# Reshaping a nanobody against a plant glutaredoxin domain

The starting design is a 113-residue nanobody that sits against a helix and neighbouring strands of a glutaredoxin domain-containing protein from flowering plants (Mesangiospermae).

Target: MCKAKSINKTYCGYCQRVKHLLTQLGVSYKVVKLDKEGDGAVVQSALADWTGLTTVPNVFIGGNHIGGCDSVTEKHQAGQLVPLLRSARAVET

Starting nanobody: EVQLVESGGGVVQPGGSLRLSCVASRIDFSRRVMAWYRQTPGNQRDWLATIDPKEITAYADSVKGRFTVSRDNAKNTVYLQMNSLRPEDTALYYCRDRIFDYWGQGTLVTVSS

Here is the predicted structure of the unmutated complex.
Amino acid sequence: MCKAKSINKTYCGYCQRVKHLLTQLGVSYKVVKLDKEGDGAVVQSALADWTGLTTVPNVFIGGNHIGGCDSVTEKHQAGQLVPLLRSARAVET
Amino acid sequence: EVQLVESGGGVVQPGGSLRLSCVASRIDFSRRVMAWYRQTPGNQRDWLATIDPKEITAYADSVKGRFTVSRDNAKNTVYLQMNSLRPEDTALYYCRDRIFDYWGQGTLVTVSS
């Protein structure tokens, strides 16, 4: 089931901003906290190779890479984030 | 639709070895991070090992030195070589597409005398 997922670290202020935005929008999302995972370094390195994004947060909606905090914020401000979330069934209408 | 199918489980004596296989279909396997977990009754799934597309690995402390994860991209298969098996390794073993959260149905390993 493809839903919104945010790849975070516990100490990351940008990660908290993205979580806050998704929560305000009523998004059904998963958070993966890489610093709490035994394989976190391996996962982060693989995400960097795949997406080009070496930082957190690293956000995926419907299996599509969206990007970090700035990318998510820009899409929201452009009115593009909610339609993406709806097409992935990550929000209720 | 995506399928992950584990096999190779069975009954083995303490100190023995098994190799588990997980065959993936309908994913771009060569670019996926794959992982192995196990679950005993009444407990949550425990992470065991992870392997990325460059064959960089990580292991849980409980299996380091005994278990080896590997992959064969030509066969869309991830393996778990389990050596020096103990009764506490008895569990249902799952493979997982780590980032996209696809899971197999599991293969049972029983270690008993």

All structures and binding effects here are computed, and none has been checked by experiment. Numbering is sequential along each chain, not an antibody scheme, and residues belong to the nanobody unless labelled as the target's.

Framework Trp47 and CDR2's Thr50 and Ala58 gather around target Asp39, while Lys54 pairs with target Asp49. In CDR3, Arg98 and Asp101 form salt bridges, and Ile99 and Phe100 rest on target Leu47 and Trp50, respectively. Each mutant is made from the incumbent, the best design so far.

1. Q: Thr50 hydrogen-bonds to target Asp39 and rests against it. What does Thr50Asn do? A: It is predicted to diminish binding, and the nanobody has no reliable pose. Asparagine can also donate hydrogen bonds, so threonine's shape may matter.

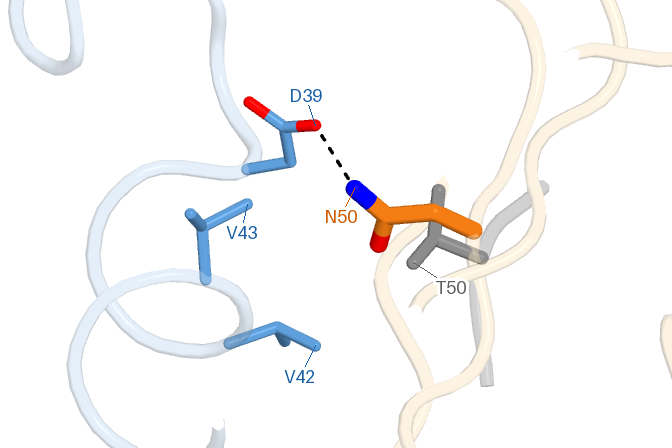
Thr50Asn beside target Asp39, Val42 and Val43, with the old side chain gray, the new orange and target residues blue. Each close-up shows one of several predicted models, with close polar atoms joined by dashes; the text follows the consensus of the predictions, so the two can differ.

2. Q: Phe100 lies against target Trp50 and Gly63. How does Phe100Leu fare? A: Predicted binding holds steady, so the starting design stays. Leucine keeps both contacts and Ile99 reaches target Trp50, suggesting that an aromatic ring is unnecessary here.

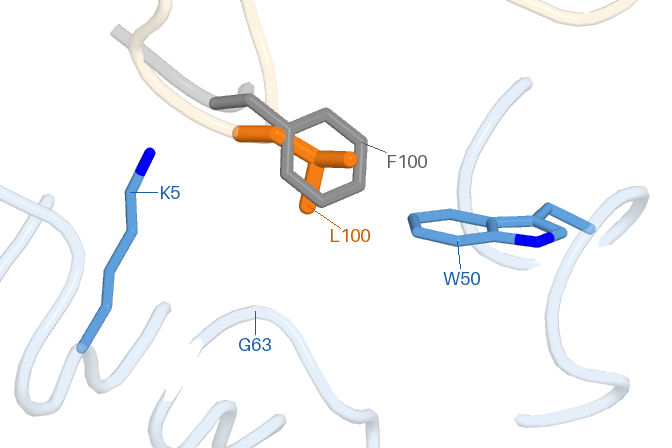
Phe100Leu with target Lys5, Trp50 and Gly63.

3. Q: Pro53 grazes target Ala46, Ala58 touches target Asp39, and Tyr102 has no steady partner. What about Pro53Asn/Ala58Ile/Tyr102Glu? A: Modelled binding is about the same. Positions 53 and 58 keep their partners, and Glu102 brushes target Lys30. Arg31 reaches target Trp50 and Tyr37 hydrogen-bonds to target Glu37, but Asp101 loses its salt bridge to target Lys30. Gains and losses may cancel.

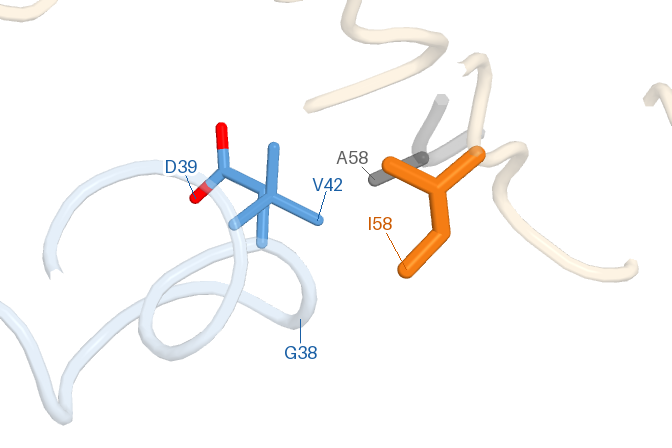
Ala58Ile with target Gly38, Asp39 and Val42.

4. Q: Val33, in CDR1, only skims target Ala46. What comes of Val33Ile? A: Expected binding hardly moves. The longer side chain meets target Val43 and Ala46, while Asp52 gains target Ala46 and Tyr102 target Met1, apparently to little effect.

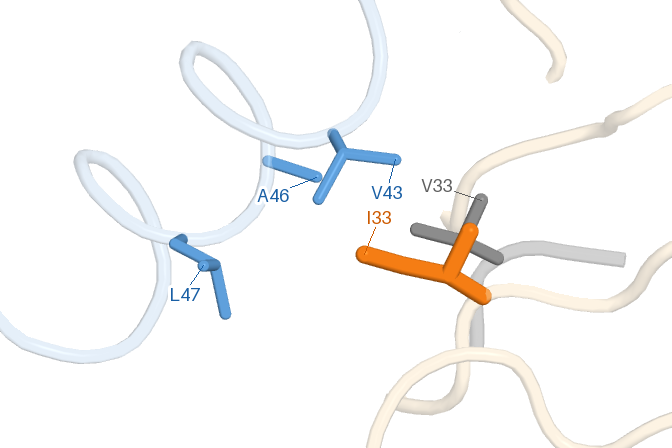
Val33Ile with target Val43, Ala46 and Leu47.

5. Q: Asp52, in CDR2, leans on target Val42. How does Asp52Ser compare? A: Predicted binding is essentially unchanged. Serine just brushes target Val42 and Ala46, so aspartate's contact probably adds little in this design.

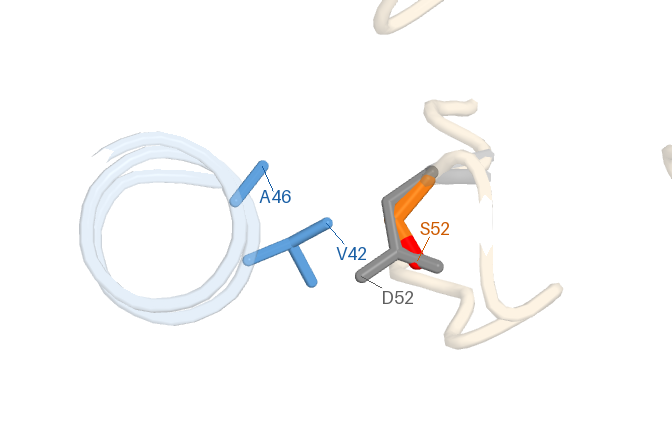
Asp52Ser with target Val42 and Ala46.

6. Q: Asp101 forms salt bridges with target Lys5 and Lys30. What happens with Asp101Lys? A: The reversal is predicted to diminish binding. No dependable pose emerges, plausibly because a positive charge now faces two lysines.

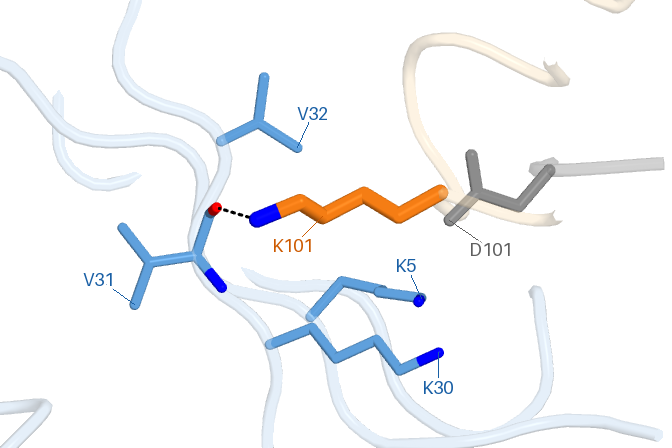
Asp101Lys with target Lys5, Lys30, Val31 and Val32.

7. Q: Thr50 bonds to target Asp39, Phe100 touches target Trp50, and Asp101 pairs with the target lysines. What does Thr50Val/Phe100Pro/Asp101Arg do? A: It is predicted to diminish binding sharply, leaving the placement uncertain. The lost hydroxyl, constrained backbone and reversed charge could each contribute.

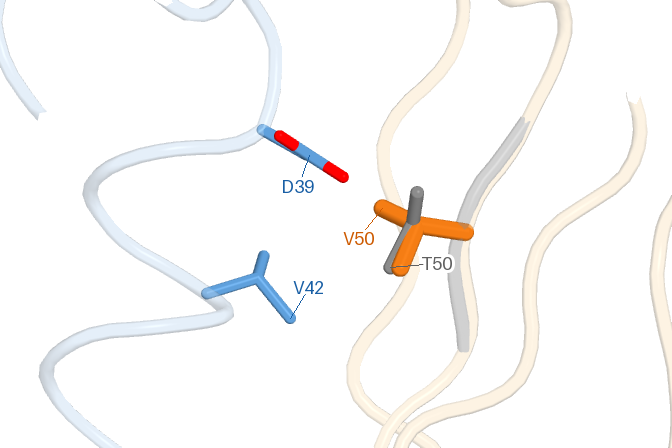
Thr50Val overlaid on the earlier design's pose, with target Asp39 and Val42.

8. Q: Arg98 forms salt bridges with target Glu37 and Asp39 and touches target Val43. What about Arg98Gln? A: Modelled binding diminishes, and the complex has no settled arrangement. The likely reason is that neutral glutamine cannot balance the two acids.

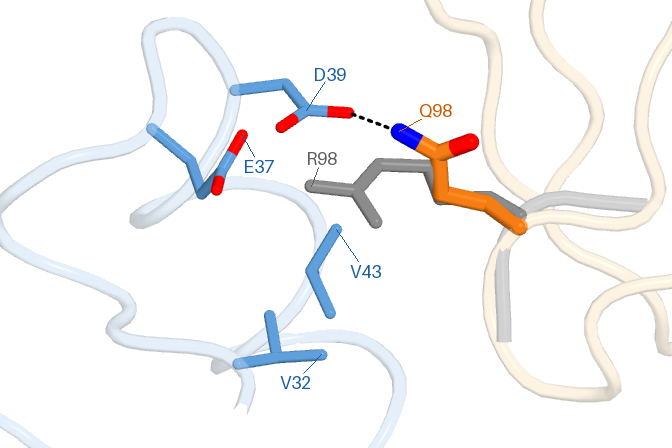
Arg98Gln with target Val32, Glu37, Asp39 and Val43.

9. Q: Val33 and Pro53 graze target Ala46, while Phe100 meets target Trp50 and Gly63. How does Val33Ile/Pro53Leu/Phe100Leu fare? A: The trio is predicted to boost binding and becomes the incumbent. Ile33 covers target Ala46 and Leu47, and Leu53 target Ala46 and Asp49. Leu100 adds target Phe60 and a backbone hydrogen bond with target Cys2. Arg31 reaches target Trp50, and Asp52 meets target Ala46 but sits near the like-charged target Asp49. Broader hydrophobic coverage probably helps, though this mutant cannot apportion credit.

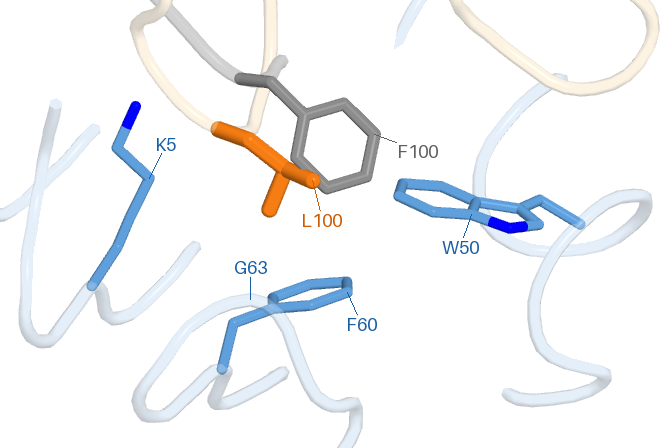
Phe100Leu with target Lys5, Trp50, Phe60 and Gly63.

10. Q: Arg96, in CDR3, sits near another positive charge, target Lys5. What does Arg96Lys do? A: Predicted binding gets a boost, and the change is carried forward. Lysine has the same like-charged neighbour, so the contacts do not explain the gain.

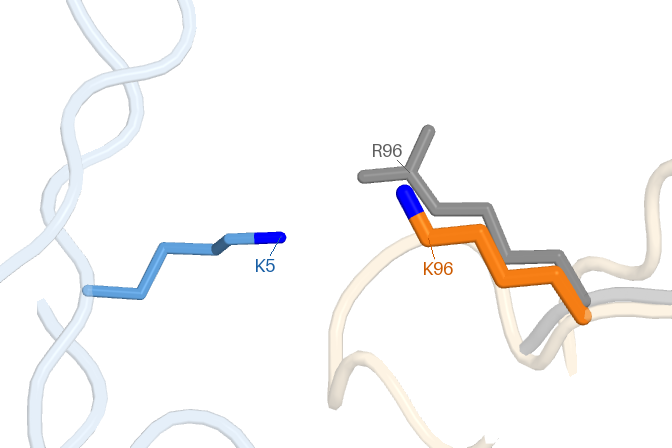
Arg96Lys with target Lys5.

11. Q: Leu100 nestles against target Trp50, Phe60 and Gly63. What follows from the reversion Leu100Phe? A: It is predicted to diminish binding, so leucine stays. Phenylalanine touches the same three residues, but Ile99 loses target Trp50. The two were interchangeable in the starting design; here the ring may crowd its neighbour.

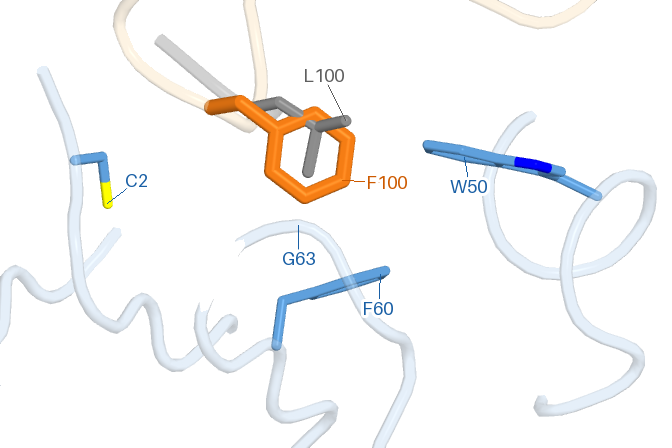
Leu100Phe with target Cys2, Trp50, Phe60 and Gly63.

12. Q: Ile33 covers target Ala46 and Leu47, Arg98 pairs with target Glu37 and Asp39, and Tyr102 now touches target Met1. What about Ile33Thr/Arg98Asp/Tyr102Met? A: Expected binding diminishes greatly, with no trustworthy pose. An acid facing two acids is a likely culprit, although the other changes may share the blame.

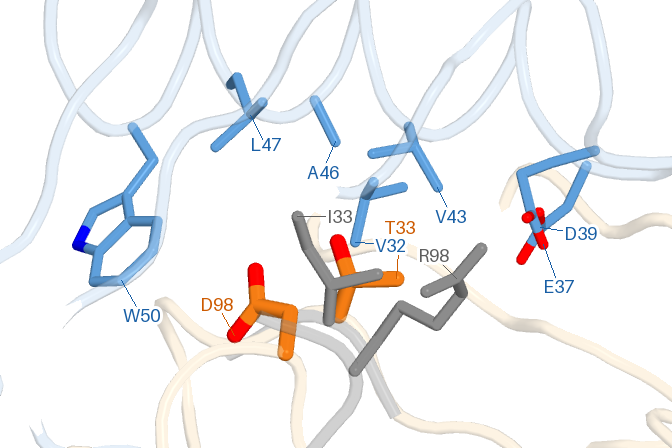
Arg98Asp and Ile33Thr overlaid on the earlier design's pose, with target residues including Glu37, Asp39, Ala46 and Leu47.

13. Q: Lys54 pairs with target Asp49, Thr57 skims target Val42, and Tyr102 rests on target Met1. How does Lys54Gly/Thr57Ile/Tyr102Thr compare? A: It is predicted to diminish binding substantially. Gly54 has no steady partner, and Ile57 and Thr102 make only glancing contacts. Ile33 gains target Val43 and Ile56 target Val42, but Asp52, Leu53 and Leu100 lose target Val42, Ala46 and Trp50, respectively. The missing salt bridge and shifted packing may both matter.

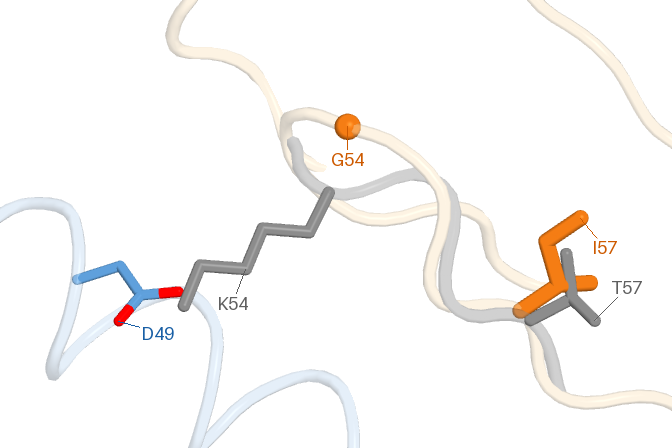
Lys54Gly and Thr57Ile with target Asp49.

14. Q: Arg98 bridges target Glu37 and Asp39. What does Arg98Lys do? A: Even this conservative change is predicted to diminish binding. Lysine keeps both bridges, touches target Val43 and makes a backbone hydrogen bond to target Lys5, while Trp47 bonds to target Asp39. However, Leu100 loses target Phe60, hinting that arginine's shape helps position CDR3.

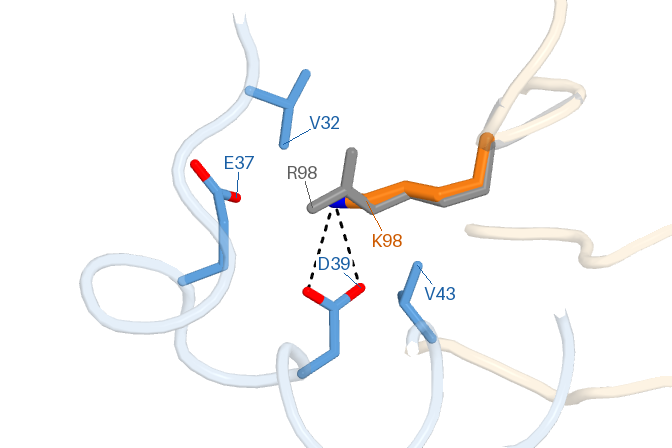
Arg98Lys with target Val32, Glu37, Asp39 and Val43.

15. Q: Lys54 lies against target Asp49 in a salt bridge. What comes of Lys54Asn? A: Predicted binding stays level, and the incumbent remains. Asparagine hydrogen-bonds to the same acid, while Arg32 gains target Trp50 and Ile56 target Val42. A neutral polar contact appears sufficient here.

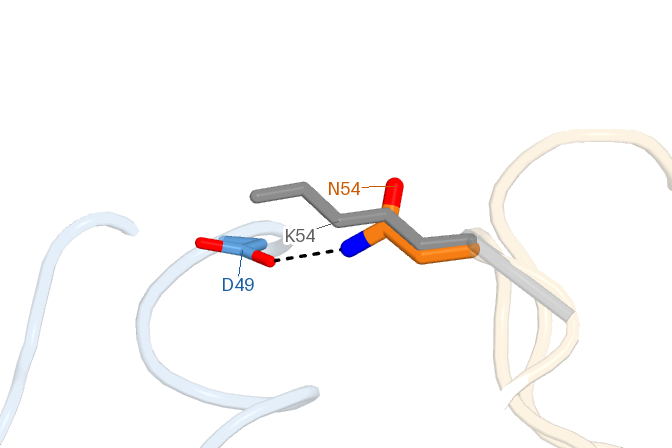
Lys54Asn with target Asp49.

16. Q: Thr50 bonds to target Asp39, Lys54 pairs with target Asp49, and Asp101 now engages target Cys2 and Lys5. How does Thr50Tyr/Lys54Met/Asp101Tyr fare? A: Computed binding diminishes steeply, and no clear pose is found. Removing two salt bridges while adding two bulky rings probably spoils the fit, though the effects cannot be separated.

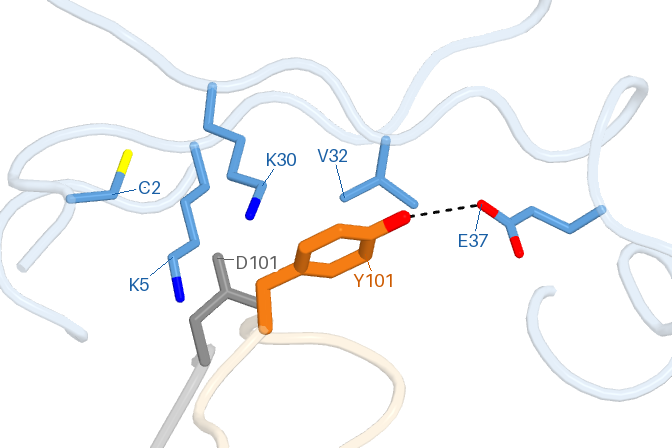
Asp101Tyr with target Cys2, Lys5, Lys30, Val32 and Glu37.

17. Q: Asp52 now touches target Val42 and Ala46, close to target Asp49. What does Asp52Ser do in this setting? A: It is predicted to boost binding and joins the incumbent. Serine only grazes the helix, while Arg32 and Leu53 gain target Trp50. Relief of charge repulsion is a plausible reason: the two acids became close only in mutant 9, after this change had made no difference.

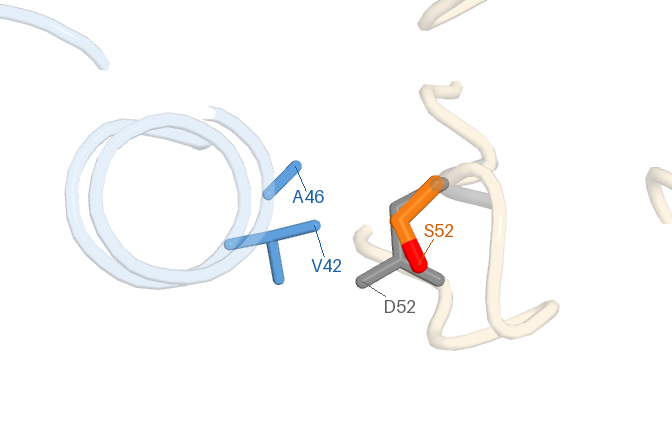
Asp52Ser with target Val42 and Ala46.

18. Q: Ser52 lightly touches target Val42 and Ala46. What about Ser52Ala? A: Removing the hydroxyl is predicted to diminish binding. Alanine makes the same faint contacts, but Arg31 loses a hydrogen bond to the backbone of target Trp50, and Leu53 loses target Ala46 and Trp50. Serine may help hold the neighbouring loops in place.

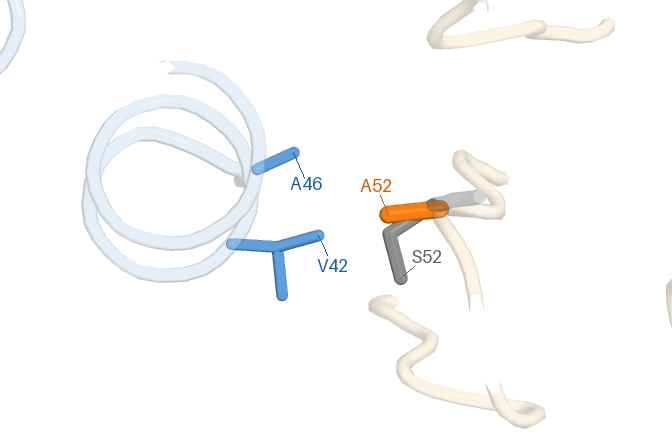
Ser52Ala with target Val42 and Ala46.

19. Q: Ile99 sits among target Ile7, Leu47, Trp50 and Phe60, with a backbone hydrogen bond to target Lys5. How does Ile99Gln compare? A: It is predicted to diminish binding severely, and the nanobody cannot be placed with confidence. Burying a polar amide in this hydrophobic patch is probably costly.

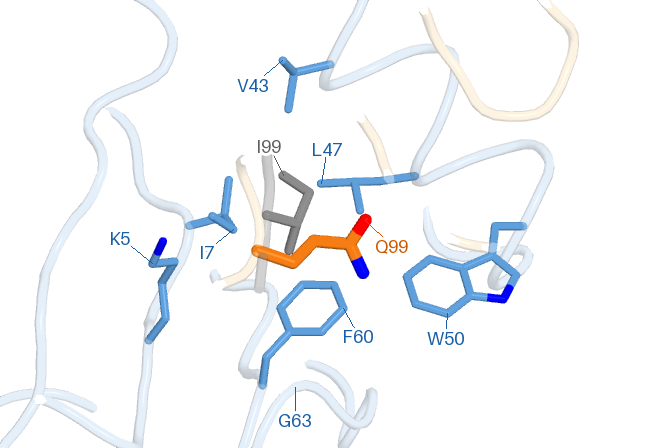
Ile99Gln with target residues including Lys5, Ile7, Leu47, Trp50 and Phe60.

The best design is mutant 17, which carries Val33Ile/Asp52Ser/Pro53Leu/Arg96Lys/Phe100Leu. Together these changes are predicted to boost binding greatly over the start, with a confidently modelled interface.

Final nanobody: EVQLVESGGGVVQPGGSLRLSCVASRIDFSRRIMAWYRQTPGNQRDWLATISLKEITAYADSVKGRFTVSRDNAKNTVYLQMNSLRPEDTALYYCKDRILDYWGQGTLVTVSS

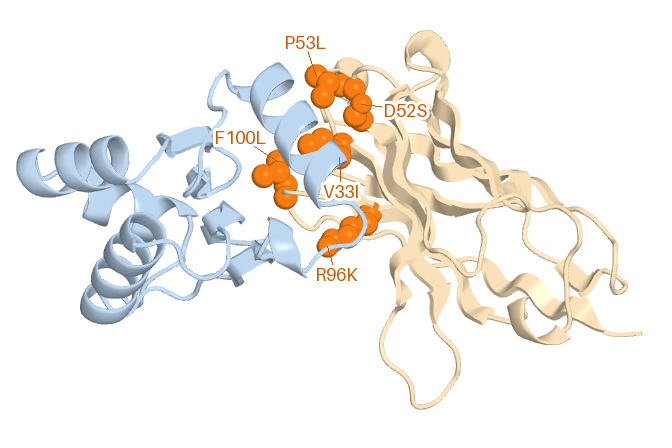
The final complex, with the target pale blue, the nanobody pale orange and side chains that differ from the start as orange spheres.

The predictions favor a hydrophobic centre with well-matched polar groups around it. Ile99 and Leu100 supply aliphatic side chains for the patch around target Trp50 and Phe60. Ile33 and Leu53 cover the helix near target Ala46, while Arg31 and Arg32 also lean on target Trp50.

Around that centre, the models prefer arginine at 98 for target Glu37 and Asp39, threonine at 50 for target Asp39, and aspartate at 101 for target Lys5. Either lysine or asparagine at 54 suits target Asp49. Once the hydrophobic changes are in place, serine is favored at 52 and, for unclear reasons, lysine at 96.

The predictions argue against a polar side chain at 99, a positive charge at 101, an acid at 52 when it lies near target Asp49, and replacing Thr50 or Arg98, even with similar residues.